Client: The target is a THAP4-like heme-binding beta-barrel domain-containing protein: MASAPVHPTLESLKWILGKWTSTNGVCIFPTMKEVKYSEDVEFFQVGQPNIQFSYNSYDVEKKKPLHREIGFIRIQPGTNKIGFLTAHNNGVTSVEEGEVNNEEIKTESHTVGRLTFGSDPETKKLSRVIKKVGDELEQIVYMETNNTPLSEHLRIRYKRVE

The starting minibinder is: GETEAEEVIRQIFRFREKAAAADDDTVDALYDDDDDDDDDDDGDDAELAAELRDIRRRMNRLLRDPDNLTPDQQRFFNFVRWFQFPMDQ

In silico complex, binder last:
Amino acid sequence: MASAPVHPTLESLKWILGKWTSTNGVCIFPTMKEVKYSEDVEFFQVGQPNIQFSYNSYDVEKKKPLHREIGFIRIQPGTNKIGFLTAHNNGVTSVEEGEVNNEEIKTESHTVGRLTFGSDPETKKLSRVIKKVGDELEQIVYMETNNTPLSEHLRIRYKRVE
Amino acid sequence: GETEAEEVIRQIFRFREKAAAADDDTVDALYDDDDDDDDDDDGDDAELAAELRDIRRRMNRLLRDPDNLTPDQQRFFNFVRWFQFPMDQ
């Protein structure tokens, strides 16, 4: 995408901008076979003091679209406090708040919304850590439902495209 | 022994193998909740679609009463429900 000059408010977040991909995404379960997937992620800006993002996962074998997540990152000017506002293609939305420090975002949900015709179990809490590790990006998502405690939902590493 | 959770986990992996072997048009139809494509019903399409519906039903039932699930099984079903089968749109 065309890269307008990055708004000064986004200085602490510049490290996340760009296109990222994982071709070796794996969700590991100690007592059963791993689940493999791929995911393309983009964080971009248009000169405004916010970042738009999209996550697009695919089945590794058939390249079929799976999970979709889109939203915005906002930052309180003059601070390291951020909001991560997101919508998922399964009908869940969340408003997550947290901080950016040293190329690491940590957020947890303030509000989780869902459609009235969504199925159980209900997602109650989402939290995430997104950090740059060397030249790679890592995301860890935790999820709590009305029936299961907060636990690691996924963990994935991405490489920058180009 | 074999629990229902273990049976459904095997069913999920078997389904993923079958879906990987199916042609692209068959796989595309699986993730569409519209069940009224009836004119050229291929037996393979109907079988895979029915199996996916069965997996979703059983998995969601198990997740509603997780006392019989290990933490690993809870994580697996939550991940698969959310990430692999995003059907609640």
């Amino acid at each position: 995408m065309a890269s307008a000059p990055v708004h000064p408010t986004l200085e602490s977040l510049k490290w996340i901008l760009g296109k990222w991909t994982s071709t070796n995404g794996v969700c590991i379960f100690p007592t059963m076979k791993e689940v493999k997937y791929s995911e393309d992620v983009e964080f971009f800006q248009v000169g405004q003091p916010n970042i738009q993002f999209s996550y697009n996962s695919y089945d590794v074998e058939k390249k079929k679209p799976l999970h979709r997540e889109i939203g915005f990152i906002r930052i309180q000017p003059g601070t390291n406090k951020i909001g991560f506002l997101t919508a998922h293609n399964n009908g869940v939305t969340s408003v997550e708040e947290g901080e950016v420090n040293n190329e690491e975002i940590k957020t947890e949900s303030h509000t989780v919304g869902r459609l009235t015709f969504g199925s159980d179990p209900e997602t109650k809490k989402l939290s995430r850590v997104i950090k740059k590790v060397g030249d790679e990006l890592e995301q860890i998502v935790y999820m709590e439902t009305n029936n299961t405690p907060l636990s690691e939902h996924l963990r994935i590493r991405y490489k920058r495209v180009e | 022994g074999e629990t229902e959770a273990e049976e459904v986990i095997r069913q999920i992996f078997r389904f993923r193998e079958k879906a990987a072997a199916a042609d692209d048009d068959t796989v595309d139809a699986l993730y569409d909740d519209d069940d009224d494509d009836d004119d050229d019903d291929d037996g393979d399409d109907a079988e895979l679609a029915a199996e996916l519906r069965d997996i979703r039903r059983r998995m969601n039932r198990l997740l509603r009463d997780p006392d019989n699930l290990t933490p690993d099984q809870q994580r697996f079903f939550n991940f698969v429900r959310w990430f692999q089968f995003p059907m609640d749109q």

Consultant: Nothing here is measured; all structures and effects on binding are model predictions.

Client: The first design changes binder Arg75 to Trp and Gln84 to Leu. Arg75 hydrogen-bonds to the backbone of target Ile28 and Glu152, and Gln84 rests on target Val35. What happens?

Consultant: The predicted effect is negative, so the starting design remains the template, the best so far, on which changes are made. Trp75 lies against target Phe29, Met143 and His153 but loses both hydrogen bonds, which may be the cost. Leu84 only grazes the target.

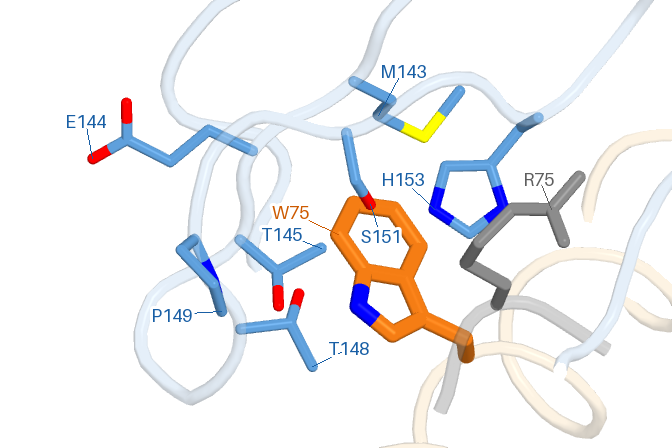
Arg75 to Trp near target Met143 and His153, with the old side chain gray, the new one orange and target residues blue. Dashes in these pictures mark polar contacts in a single prediction; only those that persist from model to model count as bonds in the text.

Client: What about Phe13 to Val with Ala20 to Val? In the first helix, Phe13 touches target Lys33 and Val35, and Ala20 makes a backbone hydrogen bond to target Lys62.

Consultant: This scores below the template. Val13 seems too short to reach the target, and Val20 loses the hydrogen bond.

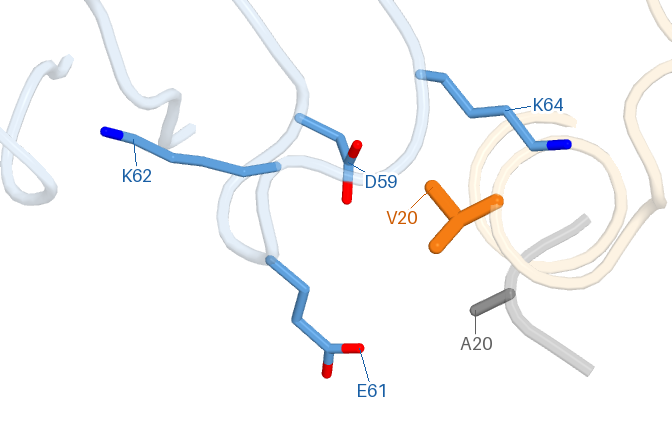
Ala20 to Val near target Asp59 and Lys62.

Client: And Gln84 to Ser with Pro86 to Phe? Gln84 meets target Val35, while Pro86, in the tail, sits against target Leu66 and Asn89.

Consultant: The pair is predicted to destabilize the complex. Ser84 merely brushes target Leu66, and Phe86 finds no lasting contact. Proline's compact, rigid ring may seat the tail better.

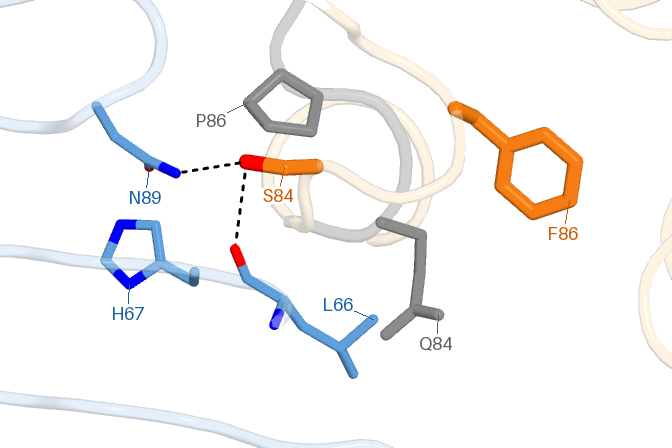
Gln84 to Ser and Pro86 to Phe near target Leu66 and Asn89.

Client: Suppose we change Asn60 to Tyr and Asp72 to Phe. Asn60 skims target Ser119 and Asp120; Asp72, in the third helix, hydrogen-bonds to the side chain and backbone of target Thr31.

Consultant: By the model, that is less likely to bind. Tyr60 stays marginal. Phe72 contacts target Phe29 and Met32, but its ring cannot replace those hydrogen bonds, a plausible reason.

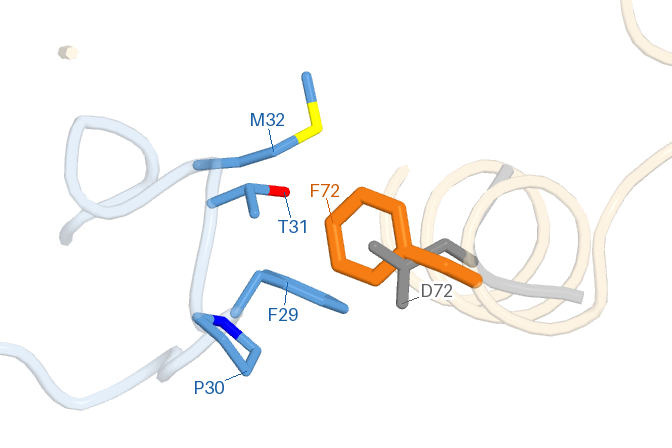
Asp72 to Phe beside target Phe29, Thr31 and Met32.

Client: How about Phe13 to Asn, at target Lys33 and Val35, with Arg75 to Tyr, at target Ile28, Phe29 and Glu152?

Consultant: The predicted effect is strongly negative. The model cannot place the binder reliably, so there are no new contacts to read. Losing arginine's hydrogen bonds may contribute.

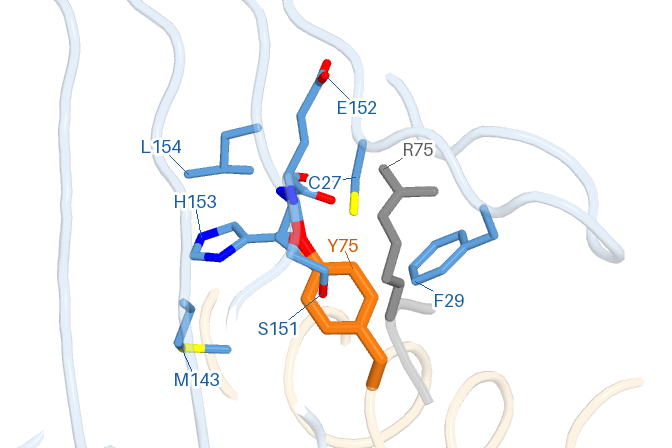
Arg75 to Tyr near target Phe29 and Glu152.

Client: Take Arg75 to Met with Trp82 to Ser. Arg75 holds that same target backbone, and Trp82 nestles among target His88, Val92, Leu126, Met143 and His153.

Consultant: The design scores below the template, and the binder shifts. Met75 touches target Phe29 and Met143 without hydrogen bonding. Ser82 bonds to target Ser119 but vacates the pocket, probably sacrificing considerable buried surface.

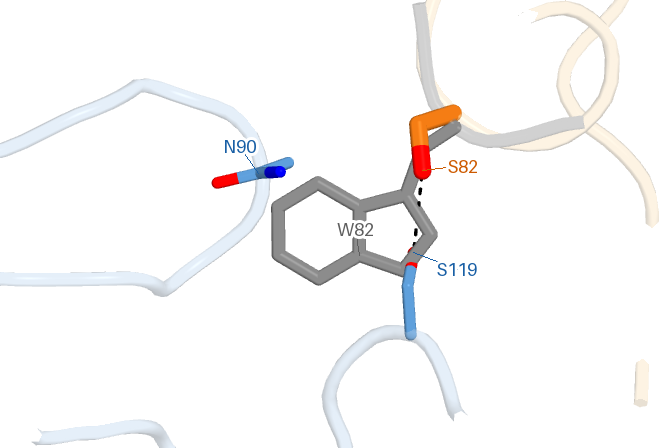
Trp82 to Ser near target Asn90 and Ser119.

Client: What of Gln74 to Arg and Asn78 to Asp? Gln74 touches target Thr148; Asn78 hydrogen-bonds to it and contacts target Met143.

Consultant: These are predicted to stabilize the complex, and both enter the template. Arg74 leans on target Asn147, while Asp78 hydrogen-bonds to target Thr145, Asn147 and Thr148. A carboxylate suits that cluster of donors, though either change could supply the gain.

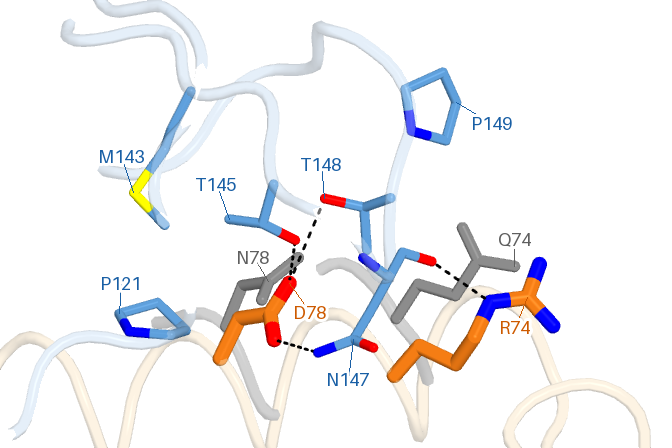
Gln74 to Arg and Asn78 to Asp by target Thr145, Asn147 and Thr148.

Client: Now consider Asp72 to Ser, Arg75 to Leu and Asp88 to Arg. The first two bond to target Thr31, Ile28 and Glu152; Asp88 has no stable partner in this template.

Consultant: The model makes binding far less likely and settles on no trustworthy arrangement. Disturbing both polar anchors on the target's Ile28 to Thr31 loop may be responsible.

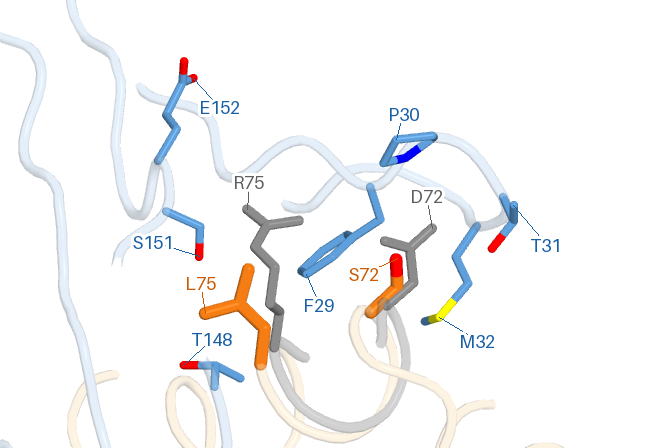
Asp72 to Ser and Arg75 to Leu near target Phe29, Thr31 and Glu152.

Client: And Asp72 to Thr with Arg81 to Ser? Asp72 grips target Thr31, and Arg81 bonds to the backbone of target Asp120 and touches target Pro121.

Consultant: Here the predicted effect is negative. Thr72 touches target Phe29 and Pro30, and Ser81 keeps Pro121, but neither retains its hydrogen bonding, which likely explains the drop.

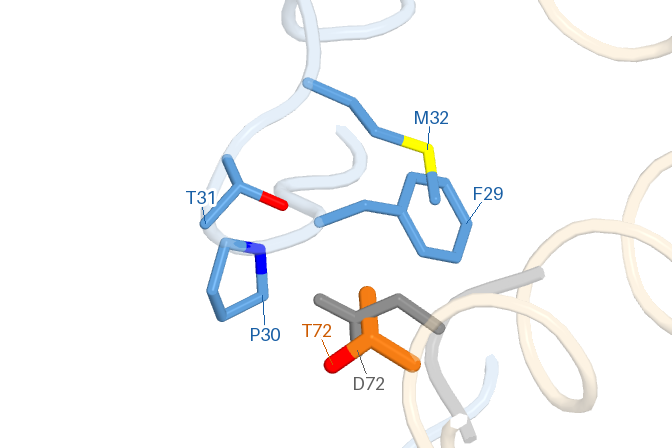
Asp72 to Thr beside target Phe29, Pro30 and Thr31.

Client: Consider Phe13 to Tyr, Val27 to Ile and Arg75 to Asp. Phe13 meets target Lys33 and Val35, Val27 meets target Lys64, and Arg75 bonds to the target backbone.

Consultant: That scores far below the template, with no dependable placement. Aspartate cannot donate hydrogen bonds to backbone carbonyls as arginine can, though the other changes may matter too.

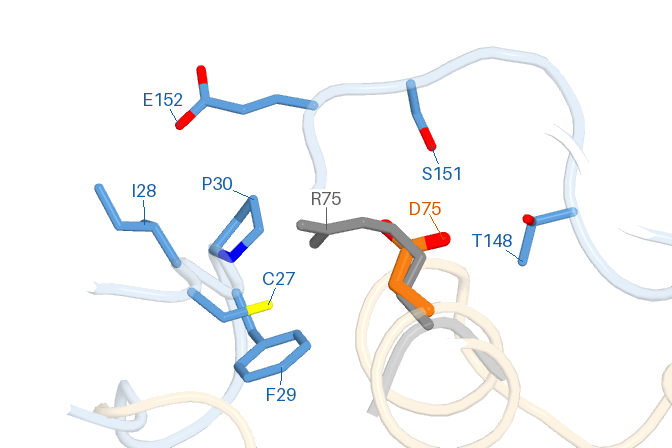
Arg75 to Asp near target Ile28 and Glu152.

Client: What about Phe13 to His and Trp82 to Phe? Phe13 still lies on target Lys33 and Val35; Trp82 fills its pocket and hydrogen-bonds to target His153.

Consultant: By the model, this is more likely to bind, so it becomes the template. His13 touches its neighbors only lightly. Phe82 loses the His153 bond but stays among target His67, His88, Val92 and Met143. A smaller ring apparently suffices, but the contacts don't explain the gain.

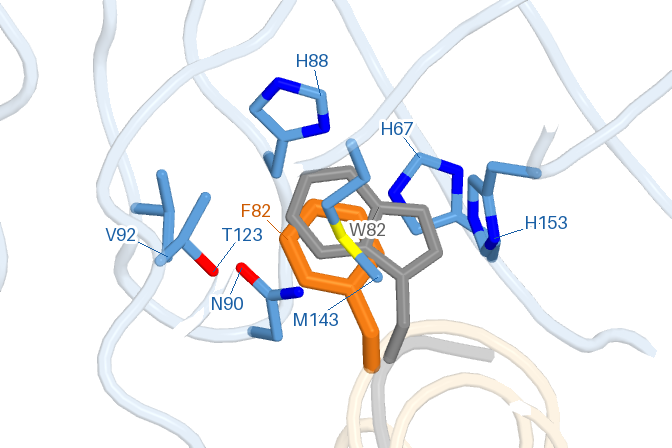
Trp82 to Phe among target His67, His88, Val92 and Met143.

Client: Then Pro66 to Thr and Phe82 to Ser? Binder Pro66 just grazes target Asn147, and Phe82 occupies the pocket.

Consultant: They are predicted to destabilize the complex severely. Thr66 remains peripheral, while Ser82 only brushes target Asn90, Ser119 and Asp120. As with the earlier serine, an emptied pocket is the likely cause.

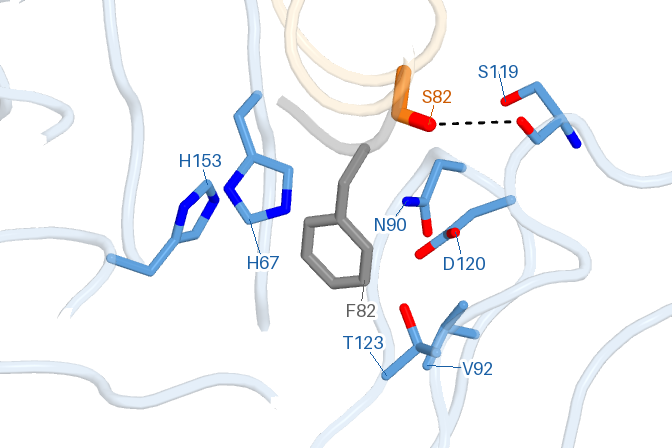
Phe82 to Ser near target Asn90, Val92 and Ser119.

Client: How do Val27 to Ala, Asp72 to Glu and Phe83 to Lys fare? Val27 skims target Lys64, Asp72 bonds to target Thr31, and Phe83 lies against target Tyr37, Ser57, His67 and Leu154.

Consultant: The predicted effect is positive, and all three join the template. Ala27 makes no lasting contact. Glu72 keeps the Thr31 bonds and spans target Phe29 through Met32. Lys83 preserves most of the packing, adding a salt bridge to target Glu39 and hydrogen bonds to target Ser57 and His67. Its long chain and charged tip seem to suit this partly polar site, though the credit cannot be separated.

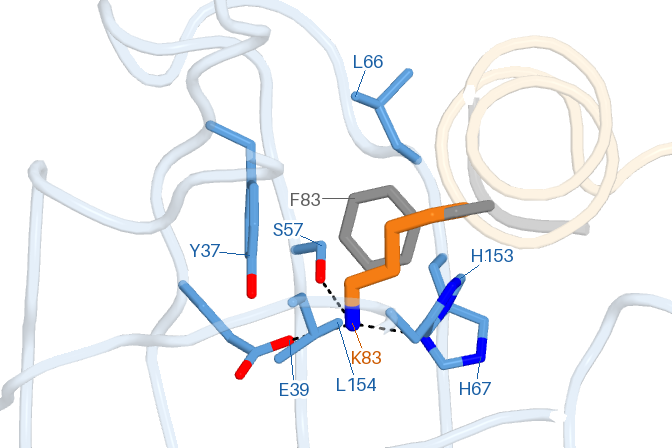
Phe83 to Lys among target Tyr37, Glu39, Ser57 and His67.

Client: What about Ala46 to Val and Asn60 to Lys, both in the second helix and without regular target contact?

Consultant: The design falls far below the template, and its placement is uncertain. Contacts offer no explanation; branched valine may disturb the binder's own helix.

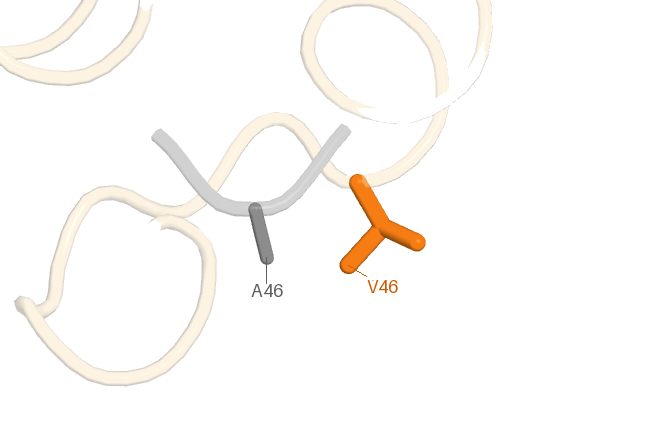
Ala46 to Val, with no target residue close enough to draw.

Client: And Asn60 to Lys with Gln84 to Ile? Asn60 is clear of the target, and Gln84 rests on target Val35.

Consultant: The predicted effect is about neutral, and the template stands. Ile84 keeps the Val35 contact and Lys60 makes none. Lysine appears tolerated, pointing toward Val46 as the previous design's problem.

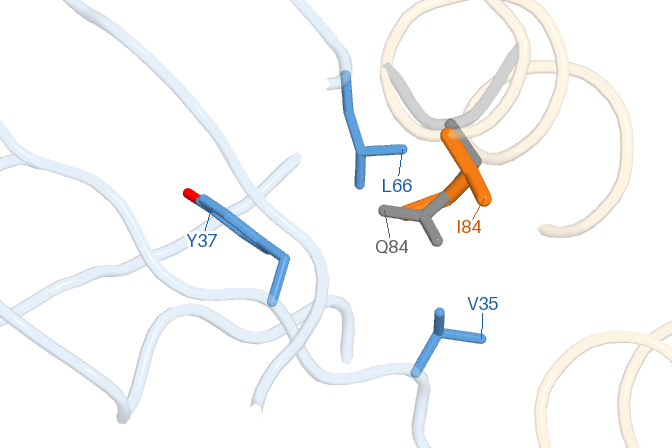
Gln84 to Ile near target Val35, Tyr37 and Leu66.

Client: Which design is best overall?

Consultant: The one carrying His13, Ala27, Glu72, Arg74, Asp78, Phe82 and Lys83, which scores far above the start: GETEAEEVIRQIHRFREKAAAADDDTADALYDDDDDDDDDDDGDDAELAAELRDIRRRMNRLLRDPDNLTPEQRRFFDFVRFKQFPMDQ

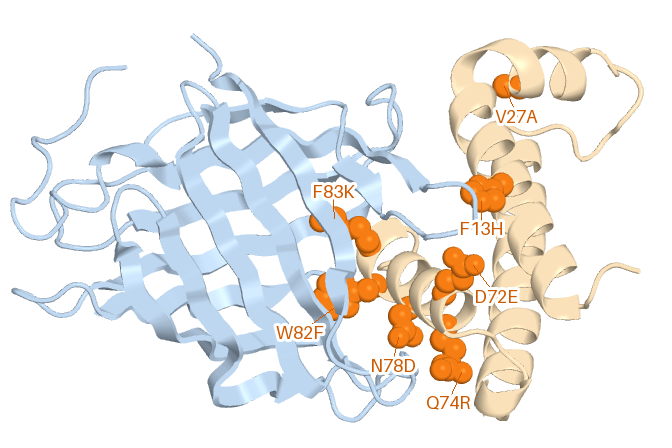
The final complex, with the target pale blue, the binder pale orange and changed side chains as orange spheres.

Client: So what does this target want?

Consultant: The binder's third helix carries most of the interface. The predictions favor an acid at 72 for target Thr31, Arg75 for the backbone of target Ile28 and Glu152, and Asp78, alongside Arg74, for the target loop around Asn147. They favor an aromatic ring in the pocket at 82 and lysine at 83 reaching target Glu39. Binder Phe76 and Phe79, never varied, cover the hydrophobic patch around target Val35.

Changes always came in groups, so individual roles are inferred. Still, the predictions argue against replacing Arg75 or Pro86, dropping the acid at 72, shrinking 82 to serine, or putting valine at 46.